The target was the anaerobic ribonucleoside-triphosphate reductase-activating protein from an unclassified Candidatus Dependentiae: MHGYIARICTSFIDYPDHTSIAIYLSGCSLRCPHCQNKELWEKENGTLMSLDQVLQKVKEHPLADSVVFLGGEPTDQMDFLIALCKEITAKTDKTIVLYTGREYEVLPHDLLKSLSLIVCGPYRQELHVDAWPASTNQRVFKKEAGQWKS

The starting design was an 82-residue minibinder: NEKQREYQEEFEELLDQLYELLDILIEKGPSSSFVKSFKRGIKRLEKRIKKTKDNPVYVDAFLDDLEDMIEEQFYRLAAWFR

Here is the predicted structure of the unmutated complex.
């Protein structure tokens, strides 16, 4: 199974108080008006990578405590995203964070099972704040003791 | 033992480079939320290294990862200030 990946890099800012591997998936059907990652709207601006290739990159960062999925819209590659989350959970001790422009209520159960934190909702420049998340319309869901809390 | 002490010194030298990068970020003025997140990331790395310092099987992999993280942050800083 393969997916389109634009960038893999370490991050101290995408998951506050954590050191993360940020994985940017290319491809986005949402096309938000003030998107800061317009270069990621087309899948072809990324590289086709297998599950094993991405998992190897994740394992190269033992000091990172988490993986953060970003980019265009990660859920536009849903089957790859779910499969990759399962591999990371099975083969590492890293927690998984997802940024998505979609609403929490439409996310499939198999995806939610692997996630520890989700930032839902598109970035909206008119609602921007100097905080995390970066716009006030975005909702944060965190899994505590097996229960999602907002 | 002497081998654990040598590894600890290498970790401290590399962490000092991250604190130097943090000082540059504070002085050169990206947003305060960016600086705060970066500082907290360094603090968590210190805790993770402290937890694993007595497990020498993984020390070389941890040193390699810390070096890669430092290079990535300096590269991003250089691109940011260009």
């Amino acid at each position: 199974m393969h997916g389109y990946i634009a960038r893999i890099c370490t991050s101290f800012i995408d998951y506050p108080d954590h050191t993360s591997i940020a994985i940017y998936l290319s491809g986005c059907s949402l096309r938000c008006p003030h998107c800061q990652n317009k270069e990621l709207w087309e899948k072809e601006n990324g590289t086709l990578m297998s599950l094993d290739q991405v998992l190897q990159k994740v394992k190269e960062h033992p000091l990172a405590d988490s993986v953060v999925f970003l980019g265009g819209e990660p859920t536009d590659q849903m089957d790859f995203l779910i499969a990759l989350c399962k591999e990371i959970t099975a083969k590492t001790d890293k927690t998984i964070v997802l940024y998505t422009g979609r609403e929490y209520e439409v996310l499939p159960h198999d995806l939610l099972k692997s996630l520890s934190l989700i930032v839902c909702g598109p970035y909206r420049q008119e609602l921007h704040v100097d905080a995390w998340p970066a716009s006030t319309n975005q909702r944060v869901f965190k899994k505590e003791a097996g229960q999602w809390k907002s | 033992n002497e081998k654990q002490r040598e590894y600890q010194e290498e970790f401290e030298e590399l962490l000092d480079q991250l604190y130097e990068l943090l000082d540059i970020l504070i002085e050169k003025g990206p947003s305060s939320s960016f600086v705060k997140s970066f500082k907290r990331g360094i603090k968590r790395l210190e805790k993770r290294i402290k937890k694993t310092k007595d497990n020498p099987v993984y020390v070389d992999a941890f040193l390699d990862d810390l070096e890669d993280m430092i290079e990535e942050q300096f590269y991003r800083l250089a691109a940011w200030f260009r």

The site was mostly loop, with some strand. Binder helices 2 and 3 covered a largely nonpolar patch formed by target T10, F12, I13, T19, P62 and L63, with polar contacts to target residues including D17 and H61. All structures and binding effects here were computed, and only experiments could confirm them. Each mutant was made from, and compared with, the best design so far, called the working design.

## Mutant 1: M69I

M69I, compared with the starting design, was predicted to enhance affinity. On helix 3, methionine had touched target T10, T19, L63 and A64. Isoleucine kept T10 and L63 and traded the others for F12, so its compact branch may have fitted better between these hydrophobic side chains. Binder S32 and S33 also picked up target D130. The mutation was kept.

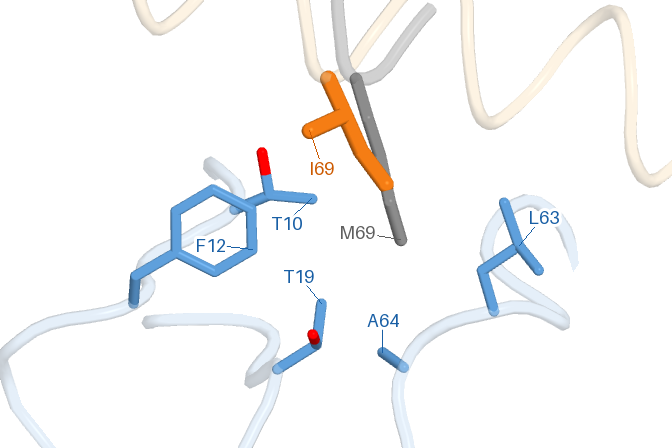
M69I beside target T10, F12, T19, L63 and A64, with the old side chain gray, the new one orange and the target blue. The close-ups each come from a single predicted structure, whose polar contacts are dashed; only those that persist from model to model count as bonds in the text.

## Mutant 2: D65T+D68Y

Given D65T+D68Y, the mutant was expected to fall far short of the working design in binding, and it was dropped. On helix 3, binder D65 had hydrogen-bonded to target H61 and the L63 backbone, while D68 only grazed H61. The mutant could not be placed reliably. Lost hydrogen bonds or tyrosine's bulk could each have been responsible.

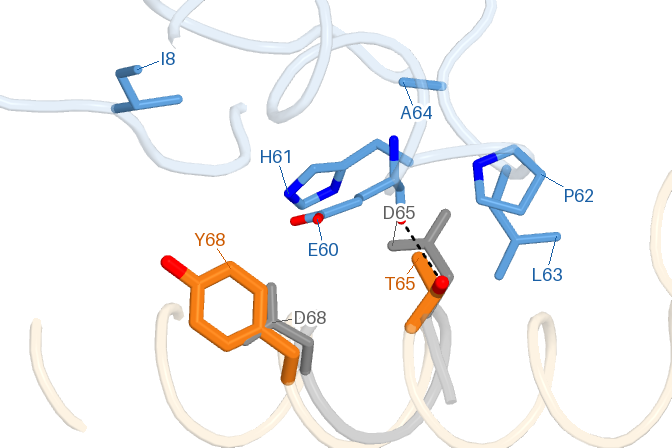
D65T+D68Y with target E60, H61, P62 and L63.

## Mutant 3: G41R

G41R raised a flag for a large predicted affinity loss. The helix 2 glycine had sat just within reach of target F12 and T19, and arginine gave no dependable binding geometry. Probably the helix lay too close to the target for a long side chain. Glycine stayed.

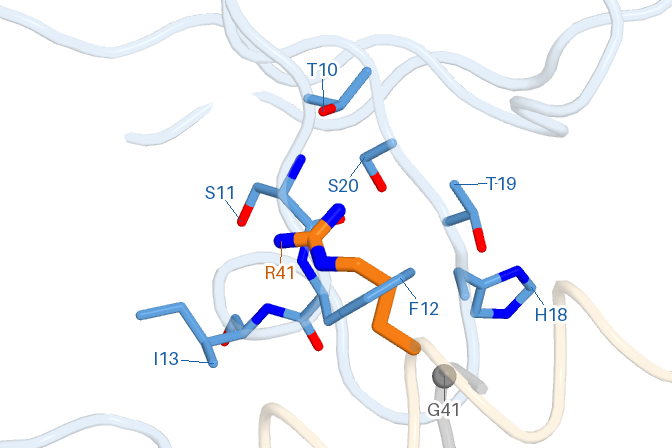
G41R laid onto the earlier design's pose, near target F12, H18 and T19.

## Mutant 4: F62Y

The computed verdict on F62Y was essentially unchanged binding. Either ring on helix 3 rested against target P62 and L63, and the added hydroxyl found no partner on the target. The working design kept phenylalanine.

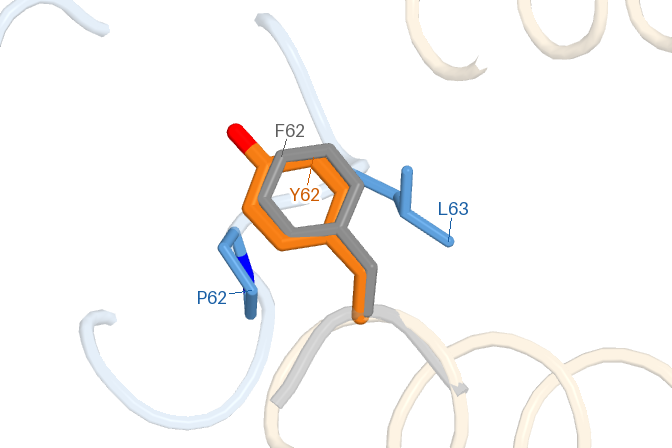
F62Y with target P62 and L63.

## Mutant 5: L45F+D65L

L45F+D65L was predicted to reduce affinity sharply, and was rejected. Binder L45 on helix 2 had leaned on target L63, and binder D65 had hydrogen-bonded to the same loop. No trustworthy complex emerged. Leucine could not replace aspartate's hydrogen bonds and phenylalanine may have crowded the interface, but neither was tested alone.

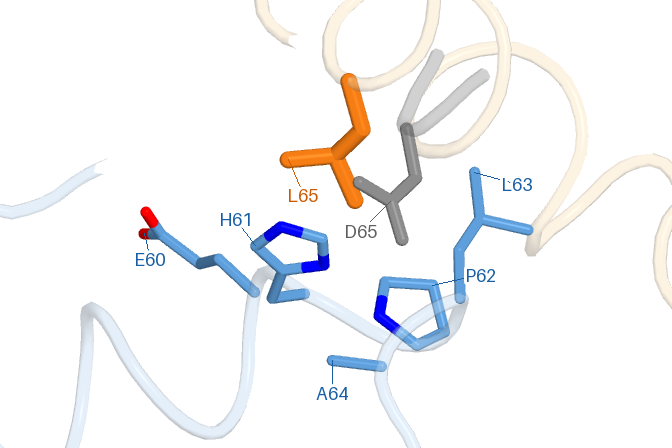
D65L with target H61, P62, L63 and A64.

## Mutant 6: S33Y+F38M

Given S33Y+F38M, the mutant was expected to surpass the working design in binding. Near the start of helix 2, serine had contacted target D130 and A131. Tyrosine kept those, reached target I13 and W132, and hydrogen-bonded to the I13 backbone. Binder M38 lay against target F12, as phenylalanine had. The new contacts pointed to tyrosine, though this pair could not apportion the credit. Both were carried forward.

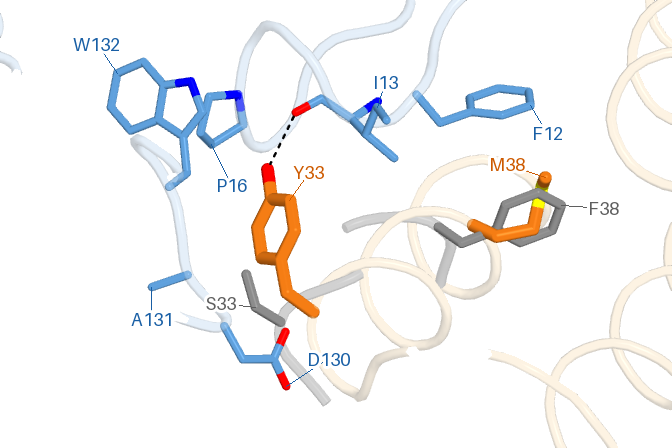
S33Y+F38M with target F12, I13, D130, A131 and W132.

## Mutant 7: E72R

The flag on E72R was a steep predicted drop in affinity. The helix 3 glutamate had touched target C9 and hydrogen-bonded to the T10 backbone. Arginine still met C9, but lost that bond and brought positive charge near target R7, suggesting repulsion. It was discarded.

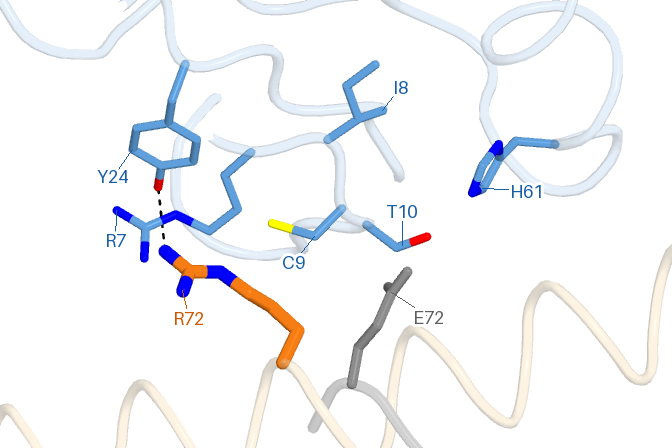
E72R with target R7, C9 and T10.

## Mutant 8: Y33L

For Y33L, the modelled verdict was reduced binding. Leucine retained target A131 and W132 but let go of I13 and D130, and binder S32 lost its hydrogen bonds to D130 too. Hydrophobicity alone apparently could not replace tyrosine's reach and hydroxyl, so Y33 stayed.

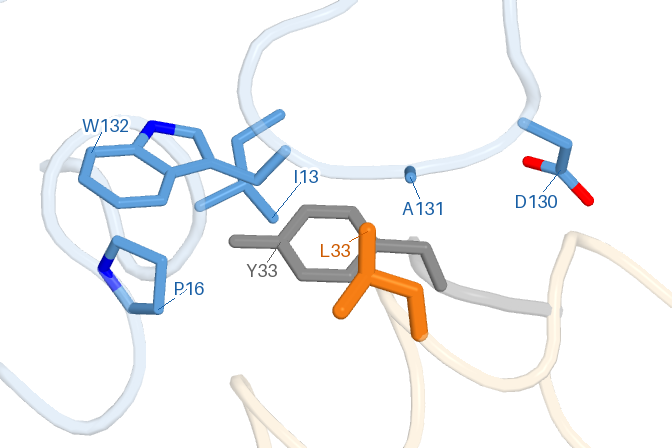
Y33L with target I13, D130, A131 and W132.

## Mutant 9: Y33V+R76N

Y33V+R76N was predicted to lower affinity relative to the working design. Of tyrosine's partners, valine reached only target A131. On helix 3, asparagine lost arginine's hydrogen bond to the target T10 backbone and made no lasting contact. Either shortening could have mattered, and neither was kept.

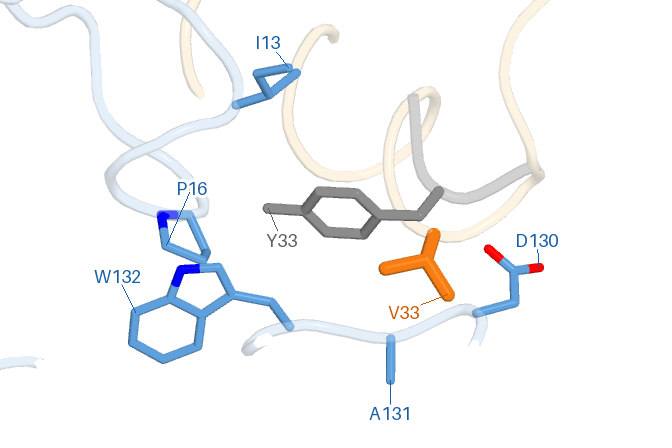
Y33V with target I13, D130, A131 and W132.

## Mutant 10: F34M

With F34M, the mutant was expected to bind better than the working design, and it took over that role. Both side chains met target I13 from helix 2, so the local contact did not explain the gain. Flexible methionine perhaps let the binder settle differently: its L18 reached target F12, Y33 reached P16, and S37 hydrogen-bonded to the F12 backbone, although binder S37 and R44 gave up other contacts.

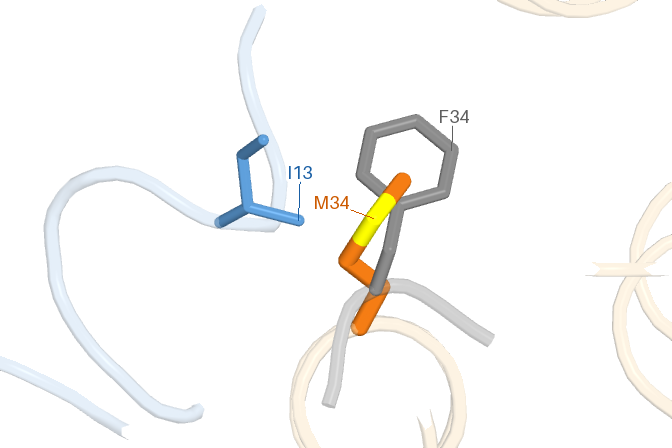
F34M with target I13.

## Mutant 11: E72D

E72D was flagged for a predicted affinity gain. In this working design, glutamate touched only target C9. Aspartate kept that contact and hydrogen-bonded to both the backbone and side chain of target T10, while binder Q73 also gained a bond to that backbone. The shorter side chain seemed to position the same charge better, and it was adopted.

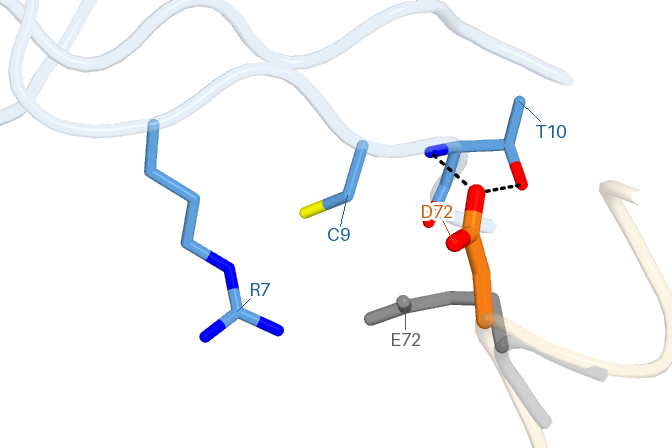
E72D with target R7, C9 and T10.

## Mutant 12: S32G+F62I

The computed verdict on S32G+F62I was little change in binding. On helix 2, glycine lost serine's side-chain hydrogen bond to target D130 but kept the backbone one. Isoleucine gave up target P62 while holding L63. These losses were perhaps minor, or offset by binder Y33 settling against D130. Neither mutation was retained.

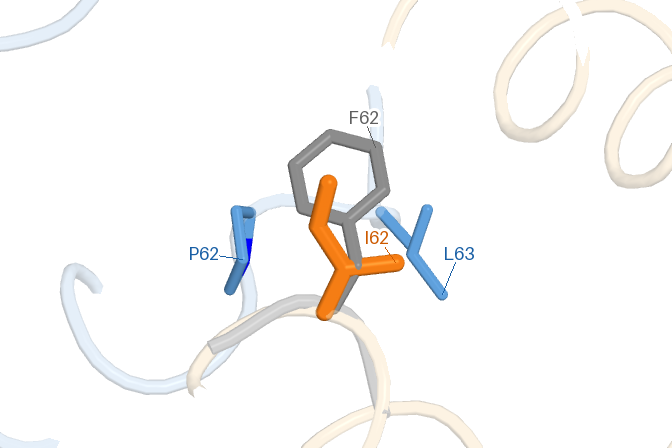
F62I with target P62 and L63.

## Mutant 13: G41R

G41R, tried on the updated working design, was predicted to reduce affinity greatly. Where glycine had skimmed the surface, arginine now contacted target F12, D17 and H18 and hydrogen-bonded to the D17 backbone. However, binder Y33, S37 and L45 lost contacts with target P16, D17 and T19, respectively. Its bulk likely disturbed the seating of helix 2, and glycine remained.

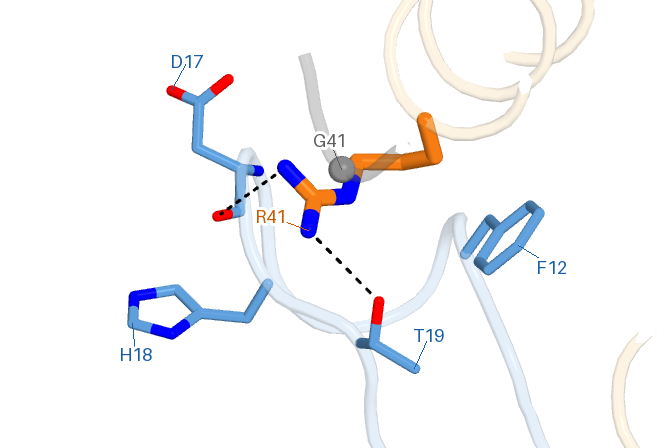
G41R with target F12, D17, H18 and T19.

## Mutant 14: Y33E

Given Y33E, the mutant was expected to bind far more weakly than the working design. Tyrosine had engaged target I13, P16, D130, A131 and W132. Glutamate held none steadily, and binder S31 and S32 also lost D130. A carboxylate was probably ill suited to a nonpolar patch beside an aspartate. Tyrosine was retained.

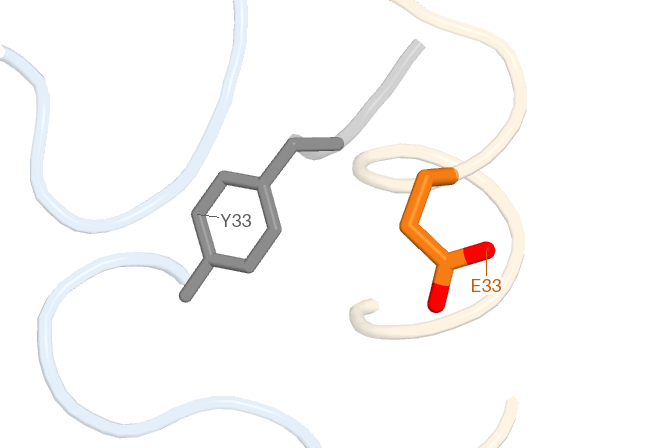
Y33E with the old binder laid onto the new pose and no target residue close enough to draw.

## Mutant 15: I69L

I69L drew a flag for a predicted affinity loss and was set aside. Leucine kept target T10 and F12 but lost L63. Since methionine had reached L63 without F12, isoleucine's advantage plausibly lay in bridging the two.

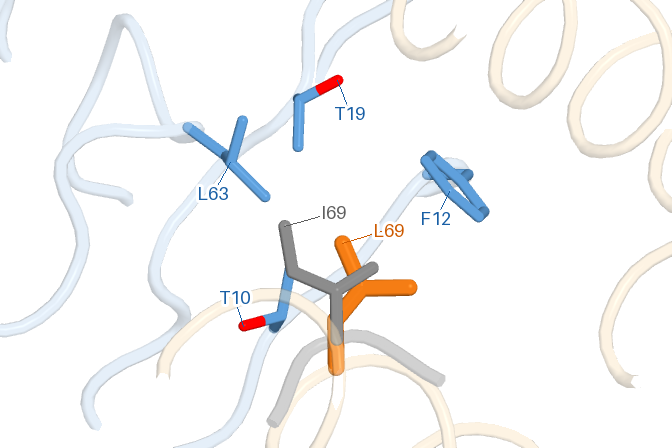
I69L with target T10, F12, T19 and L63.

## Mutant 16: L15I

The modelled verdict on L15I was about the same binding. Neither side chain at this helix 1 position made a persistent target contact, which probably explained the indifference, although binder L45 slipped off target F12 and T19. Leucine stayed.

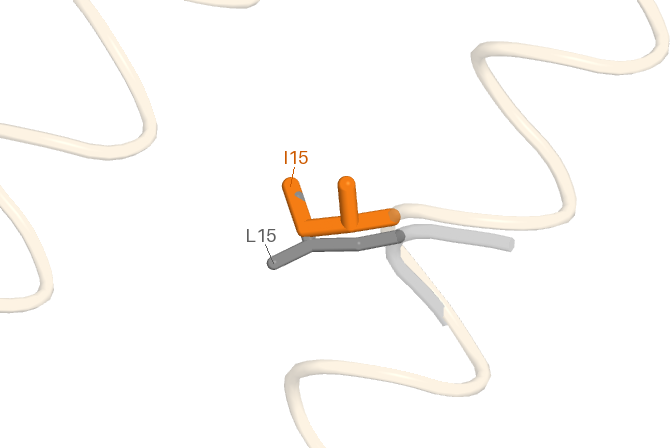
L15I, with no target residue near enough to draw.

## The final design

The best design was mutant 11, carrying S33Y+F34M+F38M+M69I+E72D. It was predicted to bind far better than the start, through a confidently modelled interface.

Its sequence was: NEKQREYQEEFEELLDQLYELLDILIEKGPSSYMVKSMKRGIKRLEKRIKKTKDNPVYVDAFLDDLEDIIEDQFYRLAAWFR

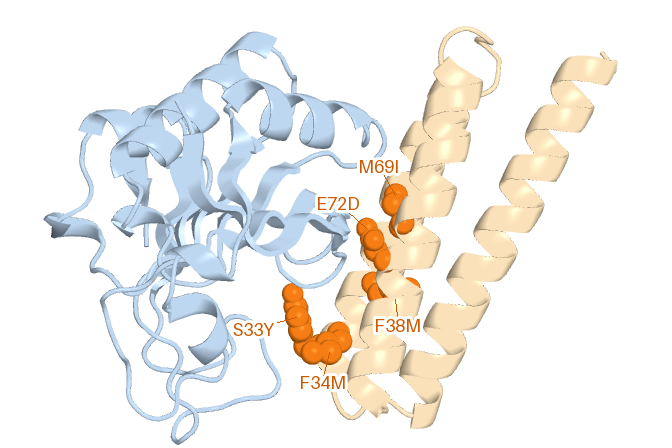
The final complex, with the target pale blue, the binder pale orange and the mutated side chains as orange spheres.

## What this target wanted

The predictions favored a hydrophobic center, with binder L18, M38, I42, L45 and I69 around target F12, and L45, I49, F62 and I69 against target L63. Shape mattered at binder position 69, where isoleucine beat both methionine and leucine. Methionine was preferred to phenylalanine at 34, while 62 tolerated tyrosine and, alongside S32G, isoleucine.

Around that center, they favored tyrosine at binder position 33, spanning target I13 and the D130 to W132 loop, and a short acidic side chain at 72 to hydrogen-bond with target T10. Binder D65 against target H61 and L63, and R76 against target T10, looked worth preserving, though both were changed only in pairs. Binder R40, R44 and R48 supplied further polar contacts but went untested.

The predictions argued against replacing binder G41 with something as bulky as arginine, putting an aliphatic or acidic residue at 33, or placing positive charge at 72 beside target R7.